Nanobody mutations against a DUF2147 domain-containing protein

The starting design was a nanobody (VHH) with this sequence: EVQLVESGGRLVRTGGSLRLSCAASGRISSNYALGWFRQAPGKEREVVAAIFIRTGRIWHADFVKGRFTISRDNAKNTVYLQMNSLKPEDTAVYYCAAVDLKDGSPILIMYWGQGTQVTVSS

Its target was a DUF2147 domain-containing protein: MKLFAKTTLAVAGISLASMAFAADPLANTTWQTYDEGKPKGVVKITESNGVLTGKLISTVSEKGQKHVGMTIISGLKADGNGKYSGGKITDPEKNKTYKLTANLNGSNLDLKGHLGPFSRSQTWKKK

Folding the sequences together gives this model.
């Protein structure tokens, strides 16, 4: 009996779709920043073409309100194993940029800004 | 607050030597580094040399290694840059800086002097 030409088993498309969406763990995430241990601002991270970008989406600083919407993290790329490099972080008040490395560990994003031999760190918390 | 005053910048011939001084006043924390930066026309400001206060560690950029030497008078919070074998490419405004290395931001906190011009003629 050959009634069932149900050969439409070319449904392998499901496998292809799932393979297409292995986005970076930082893509489309939101992070709490701090000033002297107190919550200060919120940054949203997005990914485009393997490059991670962070925008300031809110701040408690009255003077900082004019910087909401600015890109403060740019050019950041994944190195694997939760490590990120190649990026820059910008001080919106002084319009000054520094090289940026980061390490993602669960709900913590450990950021380190660099200039030559100098570096400074802060940990952001996932929102 | 820290204040920084550079001196000693002038015109020198290629192959010459020059010593820059930076007087730091105010409170210098052990979490600071003191250093020299330079900015040539049309270029970004770049780190030349540094001394880390807590450890005494000294660092020199590769492009000045063997020619420039940073040093500090521990008693006076005065930082020097001895520049030897000067080249036209060393022409820049030289800035003394204090860098606050205390963690709490991924953005460096810098205190700058006014700068001193060094010009190296052919």
């Amino acid at each position: 009996m050959k009634l069932f030409a149900k050969t439409t088993l070319a449904v392998a498309g499901i496998s292809l779709a799932s393979m297409a969406f292995a986005a970076d763990p930082l893509a489309n995430t939101t992070w709490q920043t701090y000033d002297e241990g107190k919550p200060k601002g919120v940054v949203k991270i997005t990914e485009s073409n393997g490059v991670l970008t962070g925008k300031l989406i809110s701040t408690v600083s009255e003077k900082g309100q004019k910087h909401v919407g600015m890109t403060i993290i740019s050019g950041l790329k994944a190195d694997g194993n939760g490590k990120y490099s190649g990026g820059k972080i910008t001080d919106p008040e002084k319009n000054k940029t520094y090289k940026l490395t980061a390490n993602l560990n669960g709900s913590n994003l450990d950021l380190k800004g660099h200039l030559g031999p100098f570096s400074r760190s802060q940990t952001w918390k996932k929102k | 607050e820290v204040q920084l005053v550079e001196s000693g910048g002038r015109l020198v011939r290629t192959g010459g030597s020059l010593r820059l001084s930076c007087a730091a006043s105010g409170r210098i924390s052990s979490n600071y580094a003191l250093g020299w930066f330079r900015q040539a026309p049309g270029k970004e400001r770049e780190v030349v040399a540094a001394i880390f206060i807590r450890t005494g560690r000294i660092w020199h950029a590769d492009f000045v290694k063997g020619r420039f030497t940073i040093s500090r008078d521990n008693a006076k919070n005065t930082v020097y840059l001895q520049m030897n074998s000067l080249k036209p490419e060393d022409t820049a405004v030289y800035y003394c800086a204090a860098v606050d290395l205390k963690d709490g931001s991924p953005i460096l906190i810098m205190y700058w002097g006014q700068g001193t011009q060094v010009t190296v003629s052919s």

All structures and binding outcomes here came from prediction, and none was measured. Residues are numbered sequentially along each chain, not by an antibody scheme.

The starting binder gripped the target in two ways. Its Ala33, Phe37, Val47, Ala50, Phe52, Trp59, Val99 and Leu101 formed a hydrophobic cradle for target Leu115, Pro117 and Phe118. Its CDR3 loop ran along the target strand carrying Arg120, Ser121 and Gln122, hydrogen bonding largely through the backbone. From that loop, Pro106, Ile107 and Leu108 reached a patch that included target Ile89, Tyr98 and Leu111. Each variant was made from the best design so far, called the template.

Variant 1. With p.Lys102Arg, predicted affinity was essentially unchanged. Lysine and arginine both bonded to target Arg120 through the binder's backbone, an interaction that a swap between long, positive side chains would be expected to preserve. The starting design remained the template.

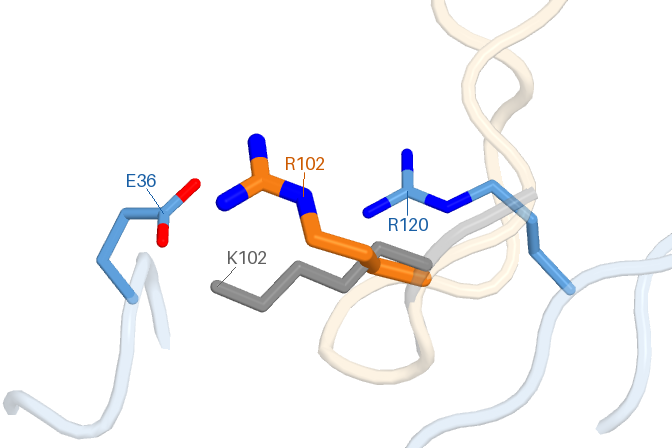
Binder p.Lys102Arg is shown near target Glu36 and Arg120, with the old side chain gray, the new one orange and target residues blue. Here and below, any dashes link polar atoms that lie close in one sampled model; some don't hold up in repeat predictions, and the text doesn't count them.

Variant 2. The combination p.Lys102Arg + p.Asp103Arg + p.Met110Phe was predicted to bind better and became the template. Binder Asp103 had rested against target Ser121 and bonded to its backbone, whereas the longer Arg103 hydrogen bonded to both Ser121 and Thr123. Binder Met110 had only grazed target Leu115, but Phe110 lay against Tyr98, Leu115 and Phe118, a surface suited to an aromatic ring. Binder Arg102 kept its backbone bond and had been neutral alone, so the other mutations were likelier contributors, though neither was isolated.

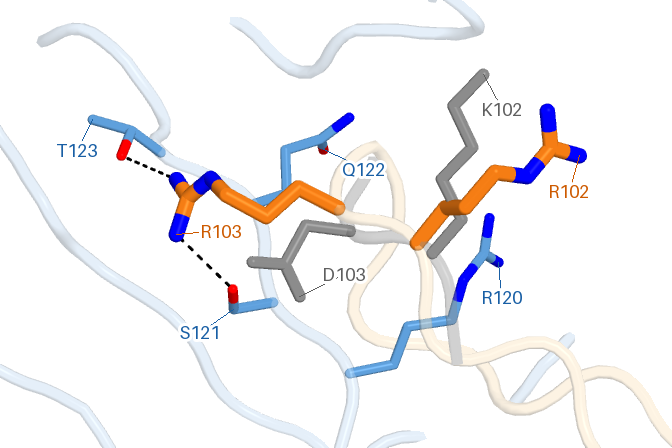
Binder p.Asp103Arg and p.Lys102Arg are shown beside target Arg120, Ser121, Gln122 and Thr123.

Variant 3. Computed binding held steady with p.Ser29Thr, and the template was kept. Neither serine nor threonine at this CDR1 position made a lasting contact with the target. Binder Leu101 lost touch with target Phe118 at no evident cost.

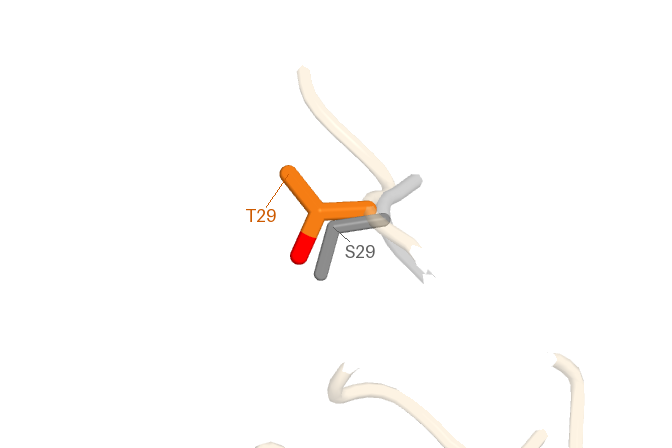
Binder p.Ser29Thr is shown with no target residue close enough to draw.

Variant 4. After p.Ile109Glu, the modelled interface improved, and the mutation was carried forward. Binder Ile109 had leaned on target Arg120, while Glu109 sat near the similarly negative target Asp91. Binder Ser105 gained contact with target Arg120, binder Arg102 came close to that same positive residue, and binder Leu101 left target Phe118. Since like charges ordinarily repel, these contacts did not readily explain the gain.

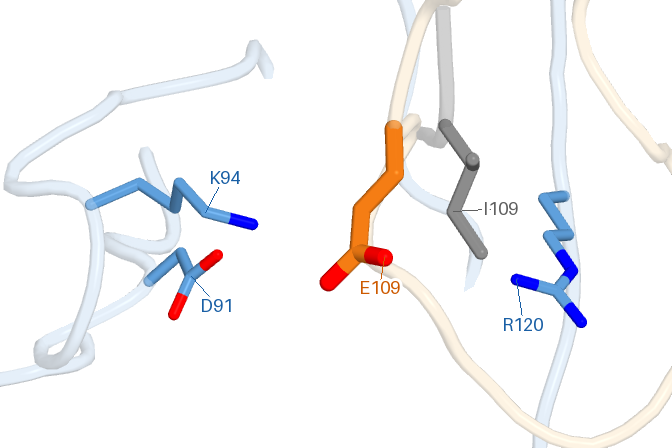
Binder p.Ile109Glu is shown with target Asp91, Lys94 and Arg120.

Variant 5. The calculation strongly disfavored p.Ala33Val + p.Asp100Pro + p.Leu101Ile. In the template, Ala33 of CDR1 touched target Phe118, the Asp100 backbone bonded to target Arg120, and Leu101 made only glancing contacts. The variant could not be placed reliably on the target. Valine may have crowded the cradle, or proline may have distorted CDR3, but the cause remained unresolved.

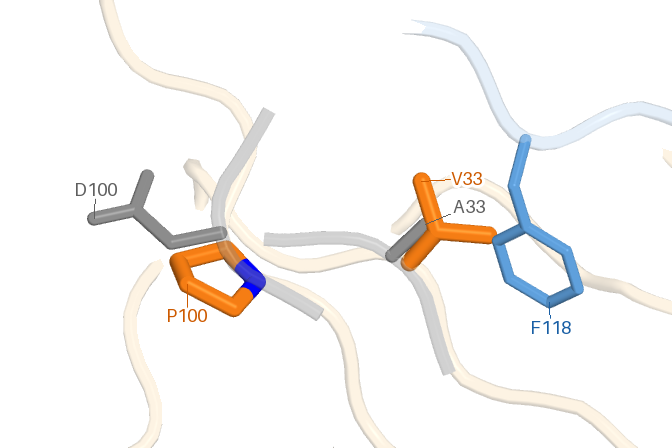
Binder p.Ala33Val and p.Asp100Pro are shown with target Phe118.

Variant 6. Predicted affinity decreased sharply with p.Ala50Met + p.Ile107Met + p.Leu108Trp. In CDR2, Met50 added target Pro117 to the Phe118 contact that alanine had made. Binder Ile107 had covered target Ile89, Asp91 and Tyr98, but Met107 lay only against Arg120. Binder Trp108 lacked leucine's backbone bond to target Tyr98 and its contacts with His114 and Leu115. The whole binder shifted, suggesting that the new side chains did not fit the original arrangement.

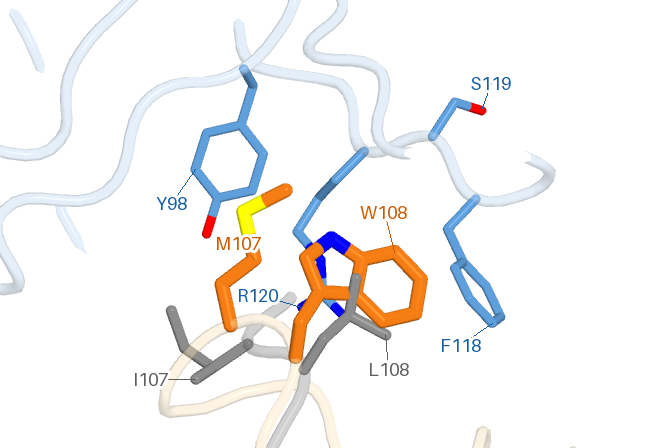
Binder p.Leu108Trp and p.Ile107Met are shown with target Tyr98, Phe118, Ser119 and Arg120, the old binder overlaid on the new pose.

Variant 7. A design carrying p.Phe52Leu + p.Arg102Tyr + p.Gly104Lys was predicted to bind far worse. The template's Phe52, in CDR2, had covered target Pro117 and Phe118, while the backbones of binder Arg102 and Gly104 bonded to the target strand from Arg120 to Gln122. No dependable placement emerged for the variant. A smaller cradle residue and a disturbed strand pairing were both plausible causes.

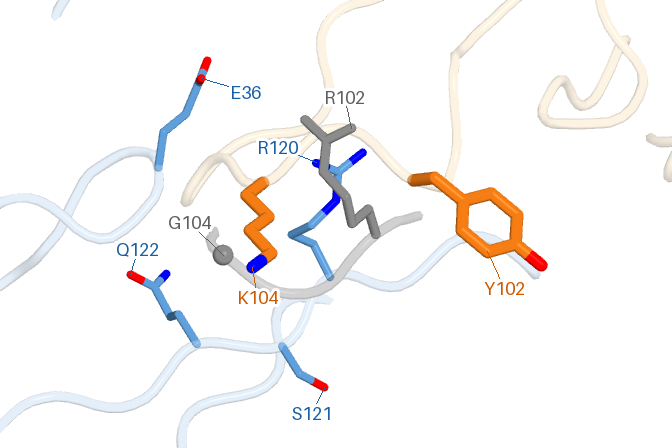
Binder p.Gly104Lys and p.Arg102Tyr are shown near target Glu36, Arg120, Ser121 and Gln122.

Variant 8. With p.Leu101His + p.Glu109Tyr, computed binding went down steeply. Binder His101 made a backbone bond to target Arg120, which leucine had only brushed, and Tyr109 had no stable partner where glutamate had been near target Asp91. Binder Gly104 lost its backbone pairing with target Ser121, and binder Ser105 came away from target Arg120. Loosening along this strand may have outweighed any relief of charge repulsion.

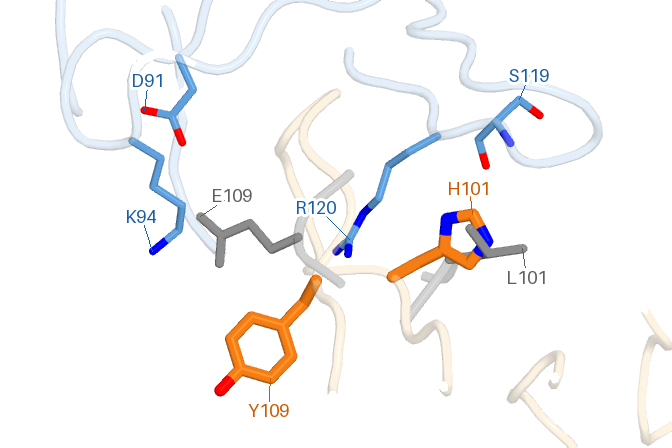
Binder p.Leu101His and p.Glu109Tyr are shown with target Asp91, Lys94, Ser119 and Arg120.

Variant 9. The pair p.Thr55Asp + p.Ile107Tyr greatly increased predicted affinity and replaced variant 4 as the template. Binder Tyr107 kept isoleucine's contacts with target Ile89, Asp91 and Tyr98 and added Thr90, although its backbone no longer bonded to target Arg120. Binder Glu109 now formed a salt bridge with target Lys94. Position 55 in CDR2 had no steady contact before or after, so the broad ring spreading over the target strand was the likelier cause, but it was never tested alone.

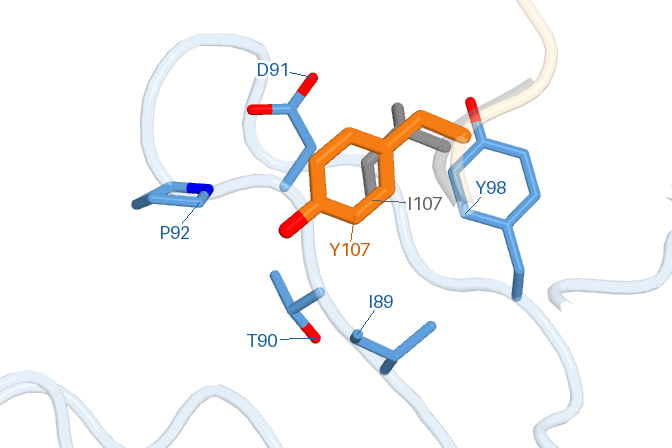
Binder p.Ile107Tyr is shown against target Ile89, Thr90, Asp91, Pro92 and Tyr98.

Variant 10. The calculation was indifferent to p.Gly104Asp, which was not retained. Binder Asp104 kept glycine's backbone bond to target Gln122 but lost the pairing with Ser121. Binder Arg103 also let go of target Thr123, while binder Tyr107 gained a backbone bond to target Arg120, perhaps in compensation. Glycine was evidently not essential here.

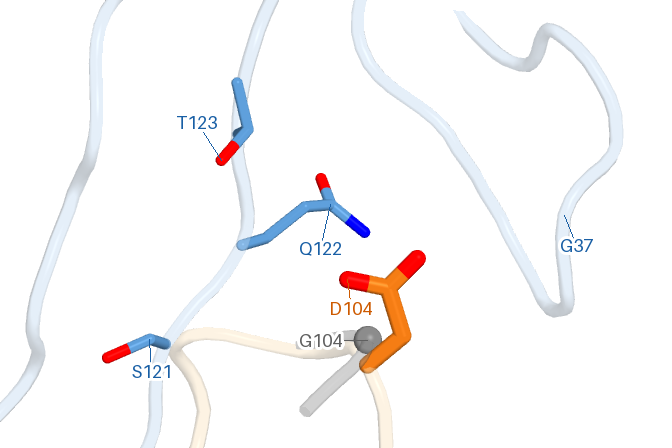
Binder p.Gly104Asp is shown beside target Gly37, Ser121, Gln122 and Thr123.

Variant 11. The modelled interface deteriorated severely with p.Asp100Lys + p.Tyr107Thr. Binder Lys100 lacked aspartate's backbone bond to target Arg120, and the small Thr107 reached only target Asp91 out of the patch that tyrosine had covered. The binder moved, and its Arg103 lost both the bond to target Thr123 and a salt bridge that the template made with target Asp110. Reduced coverage or a new positive charge near target Arg120 could have been responsible.

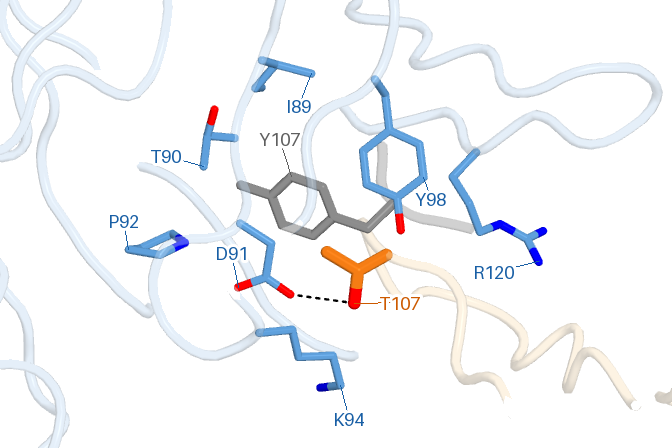
Binder p.Tyr107Thr is shown with target Ile89, Thr90, Asp91, Pro92, Lys94, Tyr98 and Arg120.

Variant 12. For p.Val99Ile + p.Arg102Tyr + p.Ser105Ile, predicted affinity decreased greatly. Binder Ile99 still touched target Phe118, as valine had. However, Tyr102 lost the binder's backbone bond to target Arg120, and Ile105 merely skimmed the surface where serine had paired with target Ser121. The polar links from binder Asp100 and Arg103 vanished too, suggesting that the loop no longer lay properly along the strand.

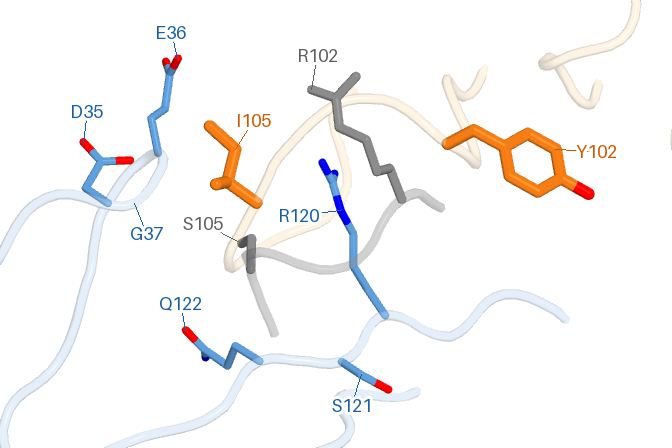
Binder p.Ser105Ile and p.Arg102Tyr are shown near target Asp35 to Gly37 and Arg120 to Gln122.

Variant 13. The set p.Arg102Asp + p.Ser105Tyr + p.Tyr107Asn was heavily disfavored by the calculation. Binder Asp102 lost the backbone bond to target Arg120, and binder Tyr105 only grazed that residue, without serine's pairing to target Ser121. Binder Asn107 traded tyrosine's broad footprint for faint contact with target Lys94 and Arg120. Strand pairing and side-chain packing suffered together, so no single mutation could be blamed.

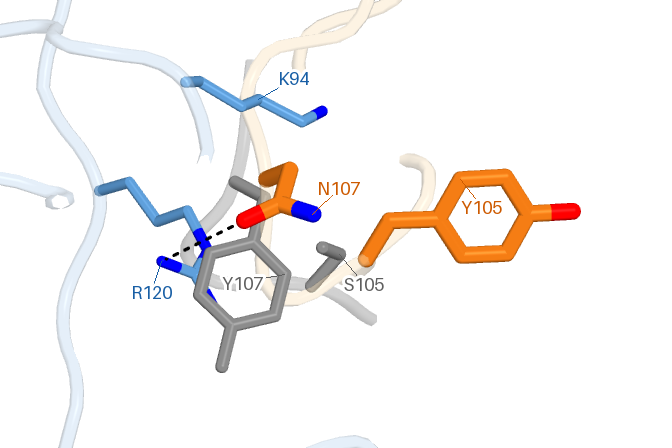
Binder p.Tyr107Asn and p.Ser105Tyr are shown with target Lys94 and Arg120, the old binder overlaid on the new pose.

Variant 14. Computed binding went far down with p.Arg102Lys + p.Ser105Phe. Binder Phe105 made extensive contacts, including target Ile89, Tyr98 and Leu111, and its backbone bonded to target Gln122 in place of Ser121. Yet the pose changed, Lys102 had no lasting contact, and binder Asp100 and Arg103 lost their polar links. Lysine and arginine had been equivalent in variant 1, which cast suspicion on phenylalanine. A large side chain can apparently find contacts for itself while displacing its neighbors.

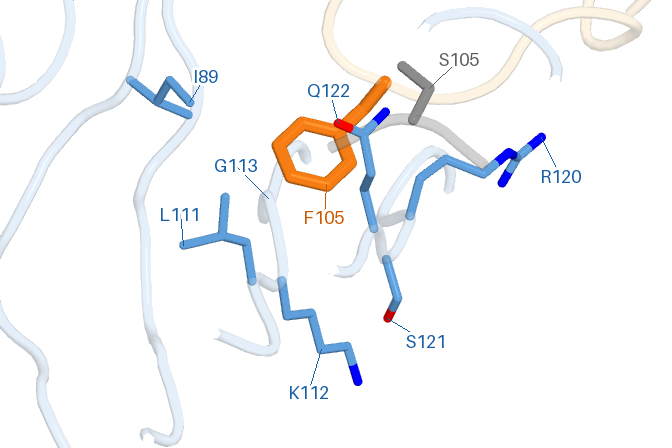
Binder p.Ser105Phe is shown among target Ile89, Leu111 to Gly113 and Arg120 to Gln122.

Variant 15. With p.Asp100Tyr + p.Arg102Gln + p.Tyr107Asn, the nanobody was predicted to bind much worse. Its Tyr100 and Gln102 preserved the backbone bonds to target Arg120, but Asn107 only brushed the target. The binder shifted, and its Phe37 and Val47 separated from target Phe118. Loss of the ring at position 107, shared with variants 11 and 13, was a plausible cause, although it always came with other mutations.

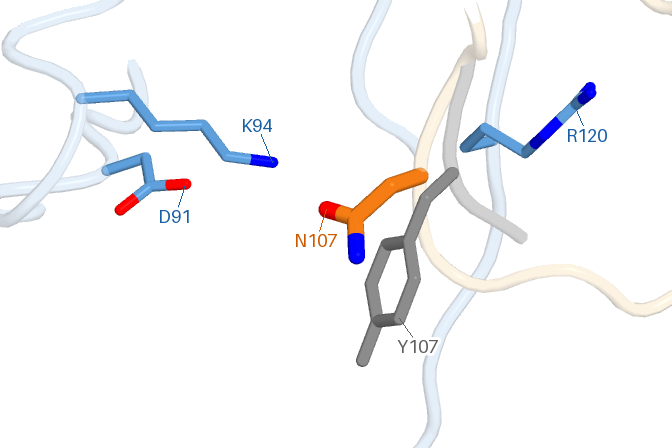
Binder p.Tyr107Asn is shown with target Asp91, Lys94 and Arg120, the old binder overlaid on the new pose.

Variant 16. The mutation p.Leu101Ile left predicted affinity about where it was, and the template stood. Both isomers made only marginal contact with target Ser119 and Arg120, which probably explained the tolerance. Elsewhere, binder Arg103 gained contact with target Ser121, while binder Val47 lost target Phe118.

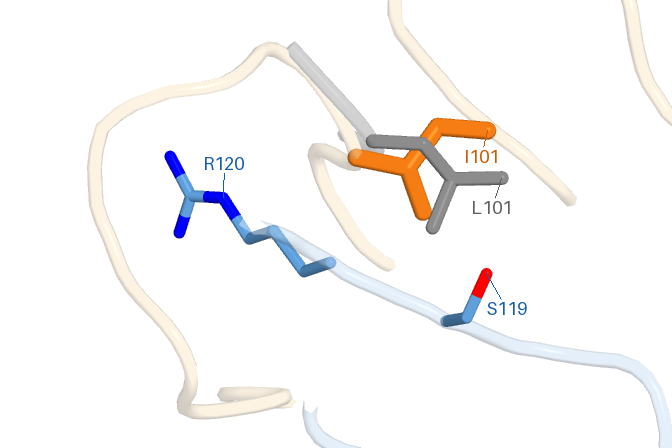
Binder p.Leu101Ile is shown beside target Ser119 and Arg120.

The best design overall was variant 9, which carried p.Thr55Asp + p.Lys102Arg + p.Asp103Arg + p.Ile107Tyr + p.Ile109Glu + p.Met110Phe. It was predicted to bind far better than the starting design, with a confidently modelled interface.

Its sequence was: EVQLVESGGRLVRTGGSLRLSCAASGRISSNYALGWFRQAPGKEREVVAAIFIRDGRIWHADFVKGRFTISRDNAKNTVYLQMNSLKPEDTAVYYCAAVDLRRGSPYLEFYWGQGTQVTVSS

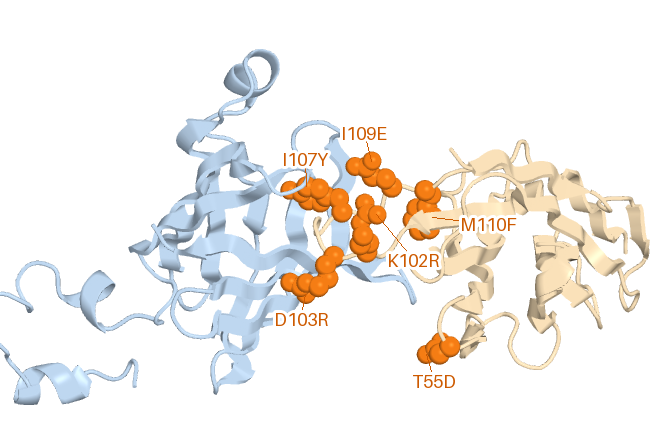
The whole final complex is shown with the target pale blue, the binder pale orange and side chains that differ from the start as orange spheres.

Against this target, the predictions favored a hydrophobic enclosure for target Leu115, Pro117 and especially Phe118. Binder Ala33, Phe37, Val47, Ala50, Phe52, Trp59 and Val99 supplied it, together with Leu108 and an aromatic Phe110. They also favored a broad ring at binder position 107, where tyrosine spanned target Ile89 to Asp91 and Tyr98, with binder Pro106 alongside.

The favored CDR3 held target Arg120 to Gln122 through backbone bonds from positions 100, 102, 104 and 105, with a small serine at 105. Complementary charges completed the interface: binder Arg103 met target Asp110, and binder Glu109 met target Lys94. Only Glu109 was shown to increase predicted affinity as a single mutation, and it did so before that salt bridge appeared.

The calculation disfavored combinations that enlarged binder positions 33, 50, 105 or 108, put a small polar residue at 107, or replaced Phe52 or Glu109. These warnings rested on grouped mutations, whereas the single changes tried at 29, 101, 102 and 104 were tolerated. Overall, the predictions favored added contact when the CDR3 backbone stayed seated along the target strand.